The target is a ChrR-like cupin domain-containing protein from Actinomycetota, possibly one domain of the full protein.

Target sequence: MSDNPIGERRPIRIAEIEWEDFTNPDEPDREPGPFVRWLVDPASGNRVMHVKSWAGRSAAAHWHLSDTVYLVTKGEFIVEGEEPYQEGDLRWVRGGFAYGPERSGPDGCEYLFFSLGPYDKLDPDEHPPPLGRWDDPSSWVDGYPQVERAKLMDSPR

Starting minibinder sequence: GKYFKFLIKILDLMDGVPNTPGNKRFFENVVLVFPQYVPKLTKEEKEELYKIVSEYMKKNPEHKEVYEKLKKILKQ

Computed backbone of the complex, before any changes:
């Protein structure tokens, strides 16, 4: 099937997208969230989403087959072993590298998340990451940067 | 076993994925993952997986080079 013509291209107006609540139903006493706005259909295999997390939210360490990118748009995003990410900071994580537990700062955080390819989420204790893991520097593969950081331009002029 | 099921899941993730520069790293990582798990498969699982990869290759001709690498790994 050839690519369908551009008959339904529309701008994505993020603010008009409803938040989907991802509170774990098996842990009903947990703090609500995170909340997600799907910017592309997740059935496509790729993942582009706007994520909102409340203060103190934590997520377990994991890895992906594809590179992933975070752009923090509000608050603070914290990953164990890394300098915290503030509004405007970009985080690029190599596919195949397991990174540490992540959490929101004291005022929560929002970020855009991009999977640069097919998305899955892998537990490093069940599936060893081929490029290493955050808590064992001896596992890191030479010549593969694990995590890269960037800021938006300091001077927009 | 569990390793066979995991490799099947990876092949399913690859199915129908466009061969674009943006997906190159994903395909590279698929190739990096297979050698870690193939030695843990039974002979019967390797033979079955070889057939499955061959069928995916027919379905996805734009990924022929990746599937040929996986077939080589499965024959080692």

All structures and binding effects described here were computed, and none were measured.

## Candidate 1

Ile52→Val shortened a side chain in the binder's third helix that had no steady contact with the target. Binding was predicted to stay about the same. Valine made no lasting contact either, so the lost methyl group probably mattered little. The starting design remained the parent.

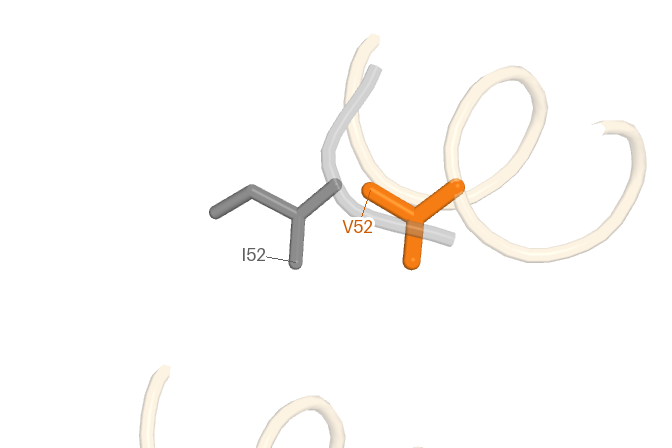
Ile52→Val, with no target residue near enough to draw; close-ups show the old side chain in gray, the new one in orange and target residues in blue. Each close-up shows one of several predicted models, with close polar atoms joined by dashes; the description keeps to bonds found in a majority of the models.

## Candidate 2

Lys9→Ala + Arg25→Leu + Tyr37→Lys changed three interface residues. Lys9 had formed a salt bridge with target Asp120, Arg25 had paired with target Asp67 while lying against target Arg94, and Tyr37 had rested on target Pro128.

The combination was predicted to weaken binding greatly, and no reliable bound arrangement emerged. Neither alanine nor leucine can form a salt bridge, a plausible cost, though no edit could be blamed individually. The parent was kept.

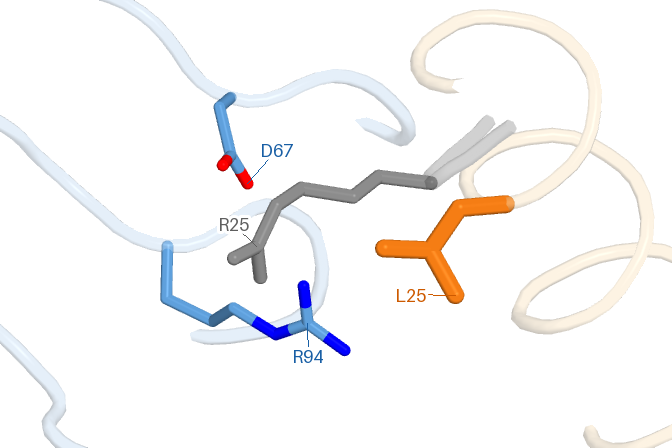
Arg25→Leu with target Asp67 and Arg94, the candidate overlaid on the parent's pose.

## Candidate 3

Tyr3→Asp put an acid in the first helix, replacing a ring that had no steady target contact. This was expected to enhance affinity, and the candidate became the parent.

Asp3 did not engage the target either. Elsewhere, binder Tyr37 exchanged its contact with target Pro128 for a hydrogen bond to target His127, and binder Lys9 lost its salt bridge to target Asp120. Aspartate often suits the start of a helix, which may have helped, but the contacts gave no clear explanation.

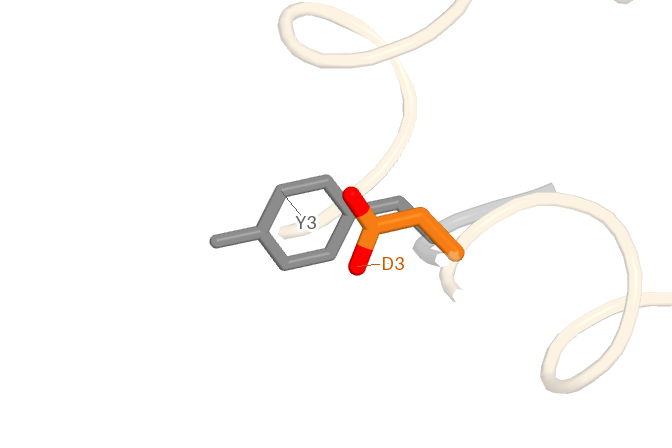
Tyr3→Asp, with no target residue close enough to be shown.

## Candidate 4

In Ile10→Met + Lys24→Arg + His63→Asn, only the first edit involved a contact: Ile10 had grazed target Leu65, while binder Lys24 and His63 had no steady partners. Together the edits were predicted to stabilize the complex, and all three were carried forward.

Met10 settled against target Leu65, while Arg24 and Asn63 stayed unengaged. Methionine's longer, flexible chain may have reached the leucine more easily, but its share of the gain was not isolated.

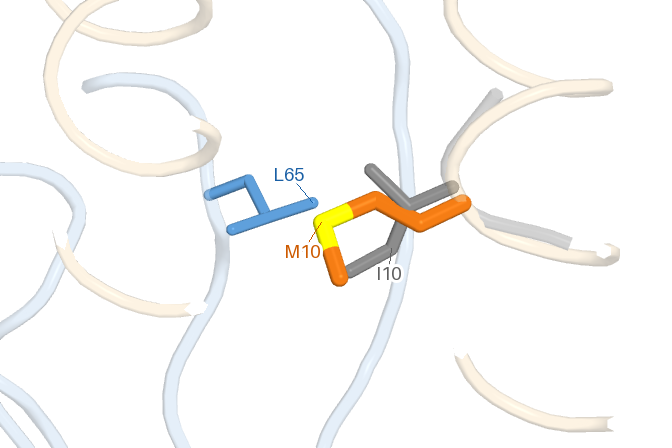
Ile10→Met beside target Leu65.

## Candidate 5

Asn29→Ser + Leu32→Ser + Tyr37→Lys altered the second helix. Asn29 had hydrogen-bonded to the backbone of target Leu65 and Gly95 and leaned on Leu65. Leu32 had covered target Pro130, and Tyr37 had hydrogen-bonded to target His127.

A large reduction in affinity was expected, and the binder could not be placed with confidence. Serine may have been too short for either role, although the tyrosine edit could also have contributed. None was retained.

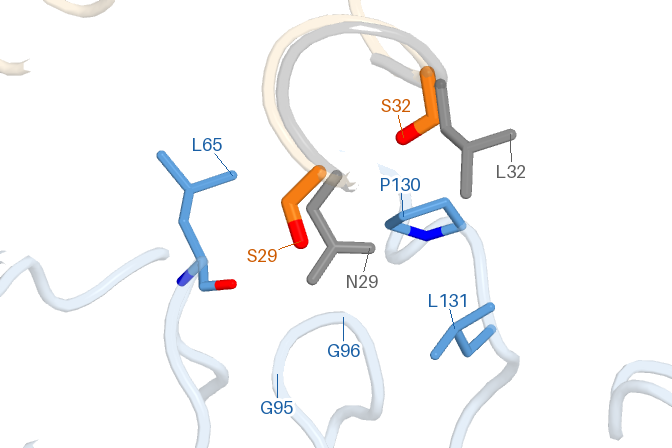
Asn29→Ser + Leu32→Ser superimposed on the parent's pose, with target Leu65, Gly95, Gly96, Pro130 and Leu131.

## Candidate 6

Pro35→Glu replaced a second-helix proline that had no lasting contact with the target. The edit was predicted to destabilize the complex and was dropped.

Glu35 found no partner, but other contacts moved. Binder Phe6, Asn29 and Leu32 gained packing with target Trp63, Gly95 and Leu131, respectively. Binder Phe26 left target Ser66, and Tyr37 lost its hydrogen bond to target His127. Proline constrains the backbone, so it may have helped to position its neighbors.

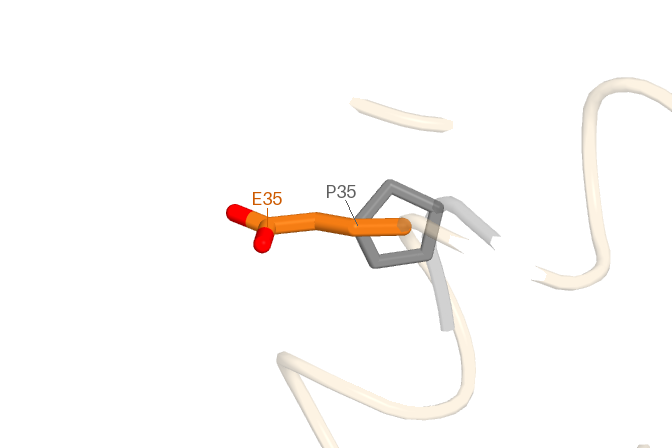
Pro35→Glu, with the old binder laid onto the new pose and no target residue near enough to draw.

## Candidate 7

Ile52→Val was tried again in the updated parent, where Ile52 still had no steady target contact. Predicted affinity was essentially unchanged. Valine again stayed out of the interface, suggesting that either branched side chain served here. The parent kept isoleucine.

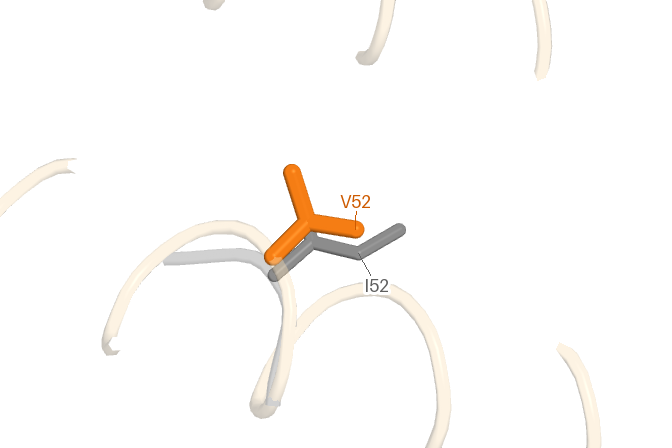
Ile52→Val, with no target residue within drawing range.

## Candidate 8

Arg25→Asp reversed the charge of the binder residue that lay against target Asp67 and Arg94 and formed a salt bridge with Asp67. The reversal was predicted to weaken binding severely, and the parent stood.

No dependable pose was found. Aspartate might have complemented target Arg94, but it would also have faced Asp67 with a like charge. Together with the candidate containing Leu25, this suggested that arginine's reach and salt bridge outweighed any repulsion from Arg94.

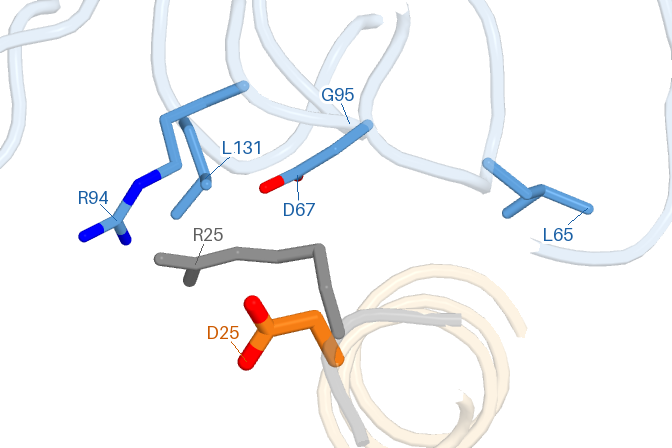
Arg25→Asp amid target Leu65, Asp67, Arg94, Gly95 and Leu131.

## Candidate 9

Phe6→Met + Leu13→Tyr + Tyr37→Asn touched both interface helices. Phe6 had nestled against target Leu122 and His127, Leu13 had lain on target Pro118 and Asp120, and Tyr37 had hydrogen-bonded to His127.

The set was expected to reduce affinity sharply and was discarded. The complex could not be modelled with confidence. Both aromatic partners of target His127 were gone, and tyrosine may have crowded the space Leu13 had filled, but these effects could not be separated.

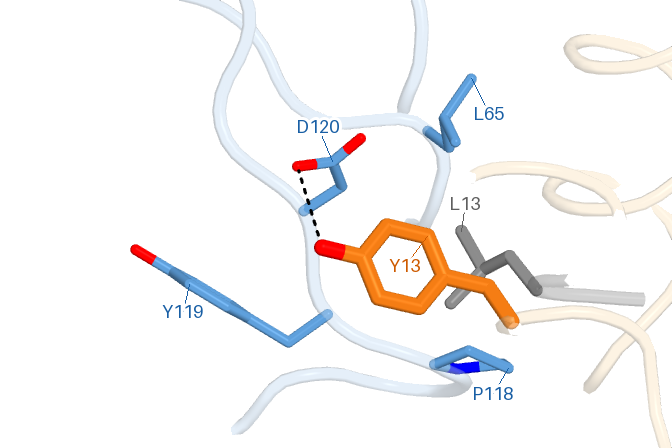
Leu13→Tyr with target Leu65, Pro118, Tyr119 and Asp120.

## Candidate 10

Phe6→Leu exchanged the ring lying against target Leu122 and His127 for a smaller hydrophobic group. Strong destabilization of the complex was predicted, so phenylalanine stayed.

Leu6 kept contact with target His127 but not Leu122, and the binder shifted. Its Val33 met target Leu65, while Phe26 lost target Ser66. The hydrogen bonds from binder Asn29 to target Gly95 and from Tyr37 to target His127 also disappeared. The broad ring probably held the binder in register by spanning both of its partners.

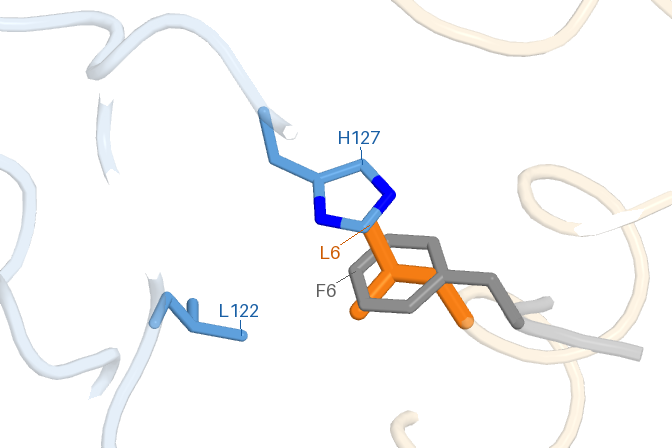
Phe6→Leu next to target Leu122 and His127.

## Candidate 11

Asn23→Ile + Phe26→Leu + Leu32→Tyr ran along the second helix. Asn23 had only brushed target Leu116, Gly117 and Pro118. Phe26 had sat against target Leu65, Ser66 and Pro118, and Leu32 against target Pro130.

These edits were predicted to weaken binding substantially, leaving the bound arrangement uncertain. A smaller residue at 26 might have left a gap, and a larger one at 32 might have fitted poorly, though neither was isolated. The parent was unchanged.

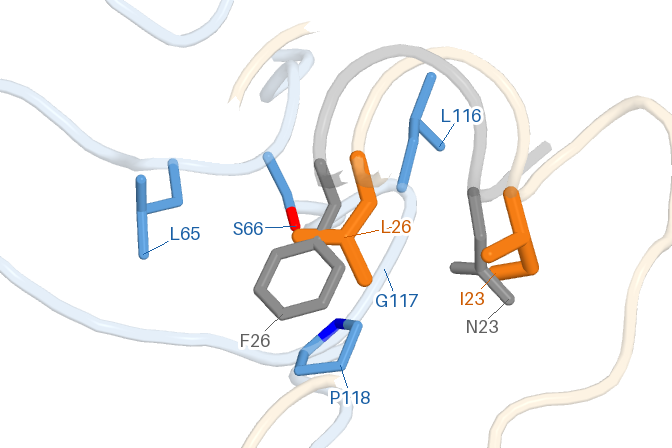
Phe26→Leu + Asn23→Ile with target Leu65, Ser66, Leu116, Gly117 and Pro118.

## Candidate 12

Leu32→Phe enlarged the binder side chain resting on target Pro130. Affinity was expected to fall steeply, and the edit was not kept.

Phe32 still touched target Pro130 and also reached Leu131, while binder Val33 lost contact with target Trp63. The rigid ring may have disturbed the seating of the helix, but these modest changes did not account for so large a predicted loss.

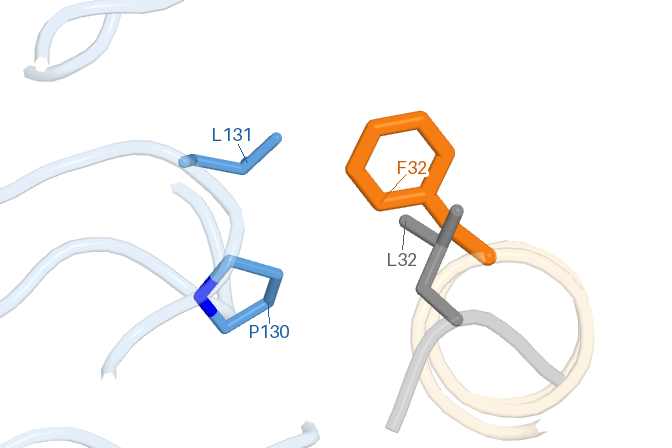
Leu32→Phe against target Pro130 and Leu131.

## Candidate 13

Met10→Lys introduced a positive charge where methionine had leaned on target Leu65. It was predicted to strengthen binding, and the candidate became the parent.

Lys10 formed a salt bridge with target Asp120, the acid that binder Lys9 had engaged at the start. Contacts from binder Phe26 to target Ser66 and from Val33 to target Trp63 lapsed. Lysine is long and flexible like methionine, and its charge pairing apparently outweighed the lost packing.

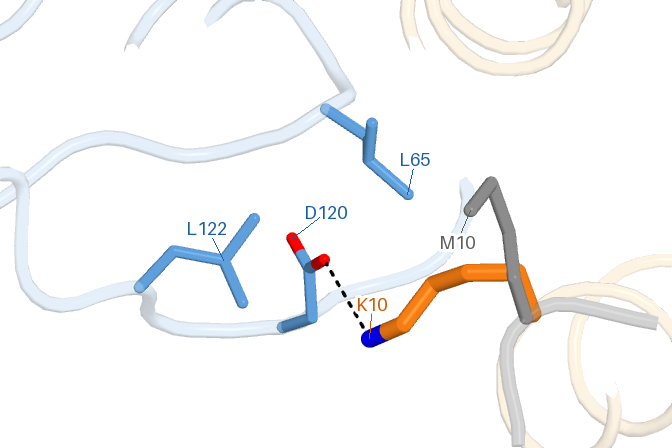
Met10→Lys with target Leu65, Asp120 and Leu122.

## Candidate 14

Lys10→Pro + Leu13→Ala + Asn23→Leu replaced the lysine paired with target Asp120, the leucine against target Pro118 and Asp120, and the asparagine skimming target Gly117 and Pro118.

The trio was predicted to destabilize the complex heavily, and no credible pose was obtained. Proline cannot form the salt bridge and tends to break helices, while alanine offers little packing surface. Any of the edits could have contributed, and none was carried forward.

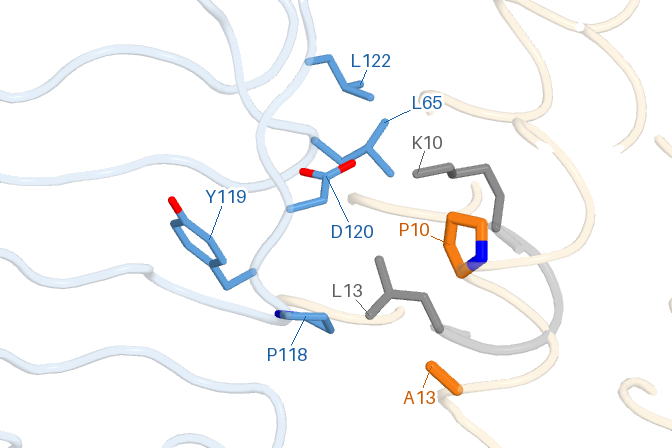
Leu13→Ala + Lys10→Pro laid onto the parent's pose, with target Leu65, Pro118, Tyr119, Asp120 and Leu122.

## Candidate 15

Leu32→Glu placed an acid where leucine had covered target Pro130. This was expected to reduce affinity, so leucine was retained.

Glu32 maintained the contact with target Pro130, while binder Arg25 no longer lay against target Arg94. A carboxylate is a poor match for proline's nonpolar ring. Taken with the phenylalanine result, this suggested that the position needed both hydrophobic character and moderate size.

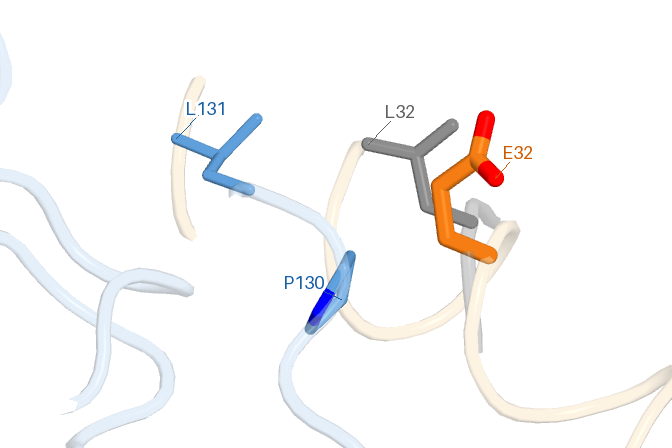
Leu32→Glu beside target Pro130 and Leu131.

## Candidate 16

Asn29→Gln added a methylene to the binder residue that touched target Leu65 and hydrogen-bonded to the backbone of Leu65 and Gly95. Weaker binding was predicted, and the parent stayed in place.

Gln29 lay against target Leu65, Gly95 and Gly96, and binder Phe26 regained target Ser66, but the backbone hydrogen bonds were gone. The longer chain probably carried the amide out of bonding position.

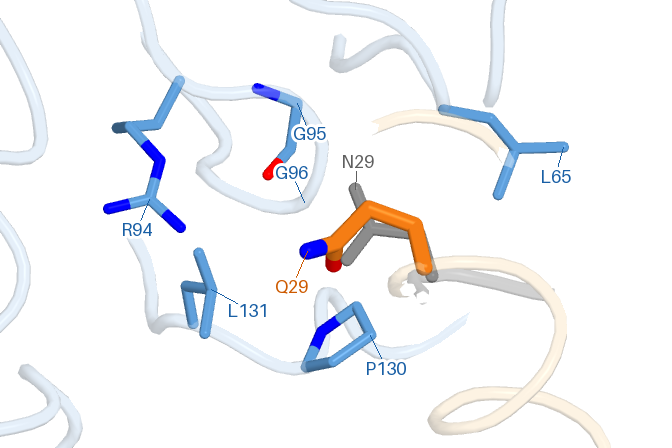
Asn29→Gln among target Leu65, Arg94, Gly95, Gly96, Pro130 and Leu131.

## Candidate 17

Asn29→Leu substituted a nonpolar group of similar size for the amide bonded to the backbone of target Leu65 and Gly95. The complex was predicted to be destabilized, and the edit was set aside.

Leu29 contacted target Leu65, Gly95, Gly96 and Leu131. Binder Leu32 reached target Tyr144, while Arg25 lost its packing against target Asp67. As with glutamine, broader contact apparently could not replace well-placed hydrogen bonds.

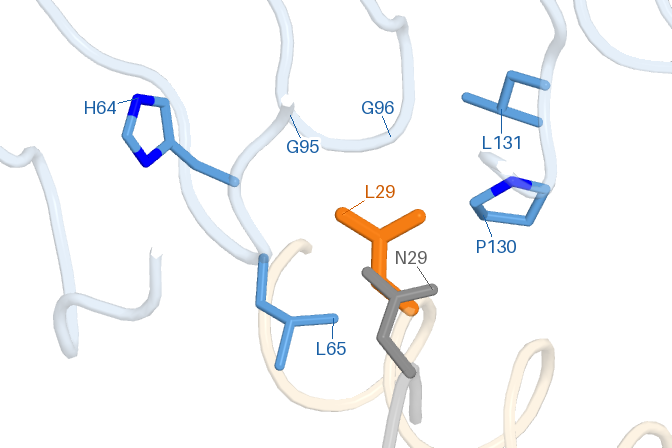
Asn29→Leu surrounded by target His64, Leu65, Gly95, Gly96, Pro130 and Leu131.

## The resulting design

Candidate 13 was the best overall, differing from the start by Tyr3→Asp + Ile10→Lys + Lys24→Arg + His63→Asn. It was predicted to bind far more strongly than the starting design, with a confidently modelled interface.

Final sequence: GKDFKFLIKKLDLMDGVPNTPGNRRFFENVVLVFPQYVPKLTKEEKEELYKIVSEYMKKNPENKEVYEKLKKILKQ

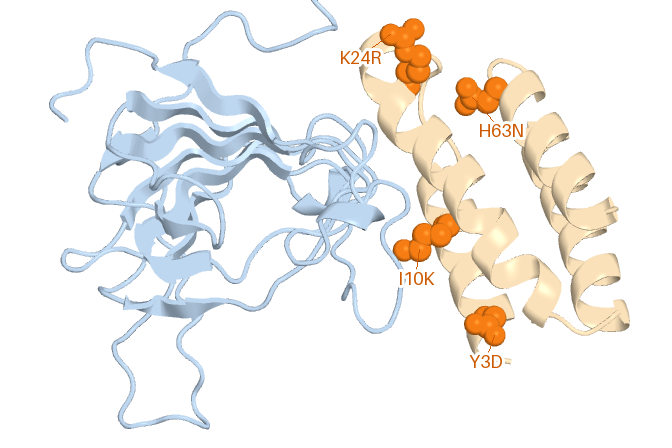
The whole final complex, with the target in pale blue, the binder in pale orange and side chains that differ from the start as orange spheres.

The predictions favored a binder that met the target's loops with close-fitting hydrophobic groups and precisely placed polar ones. In the first helix, that meant phenylalanine at 6 to span target Leu122 and His127, and lysine at 10 to pair with target Asp120. In the second, it meant arginine at 25 for target Asp67, asparagine at 29 for the backbone of target Leu65 and Gly95, and leucine at 32 for target Pro130.

Binder Leu13, Val17 and Phe26 supplied nonpolar surface around target Pro118, with Phe26 also touching Leu65, and binder Tyr37 hydrogen-bonded to target His127. None of these was edited alone, so their requirements were less certain. Away from the contacts, the predictions preferred aspartate to tyrosine at binder position 3 and proline to glutamate at 35, and accepted isoleucine or valine at 52.

They argued against shrinking the ring at 6, reversing the charge at 25, lengthening or removing the amide at 29, and placing an aromatic or acidic group at 32. At positions 29 and 32, touching more of the target did not bring stronger predicted binding.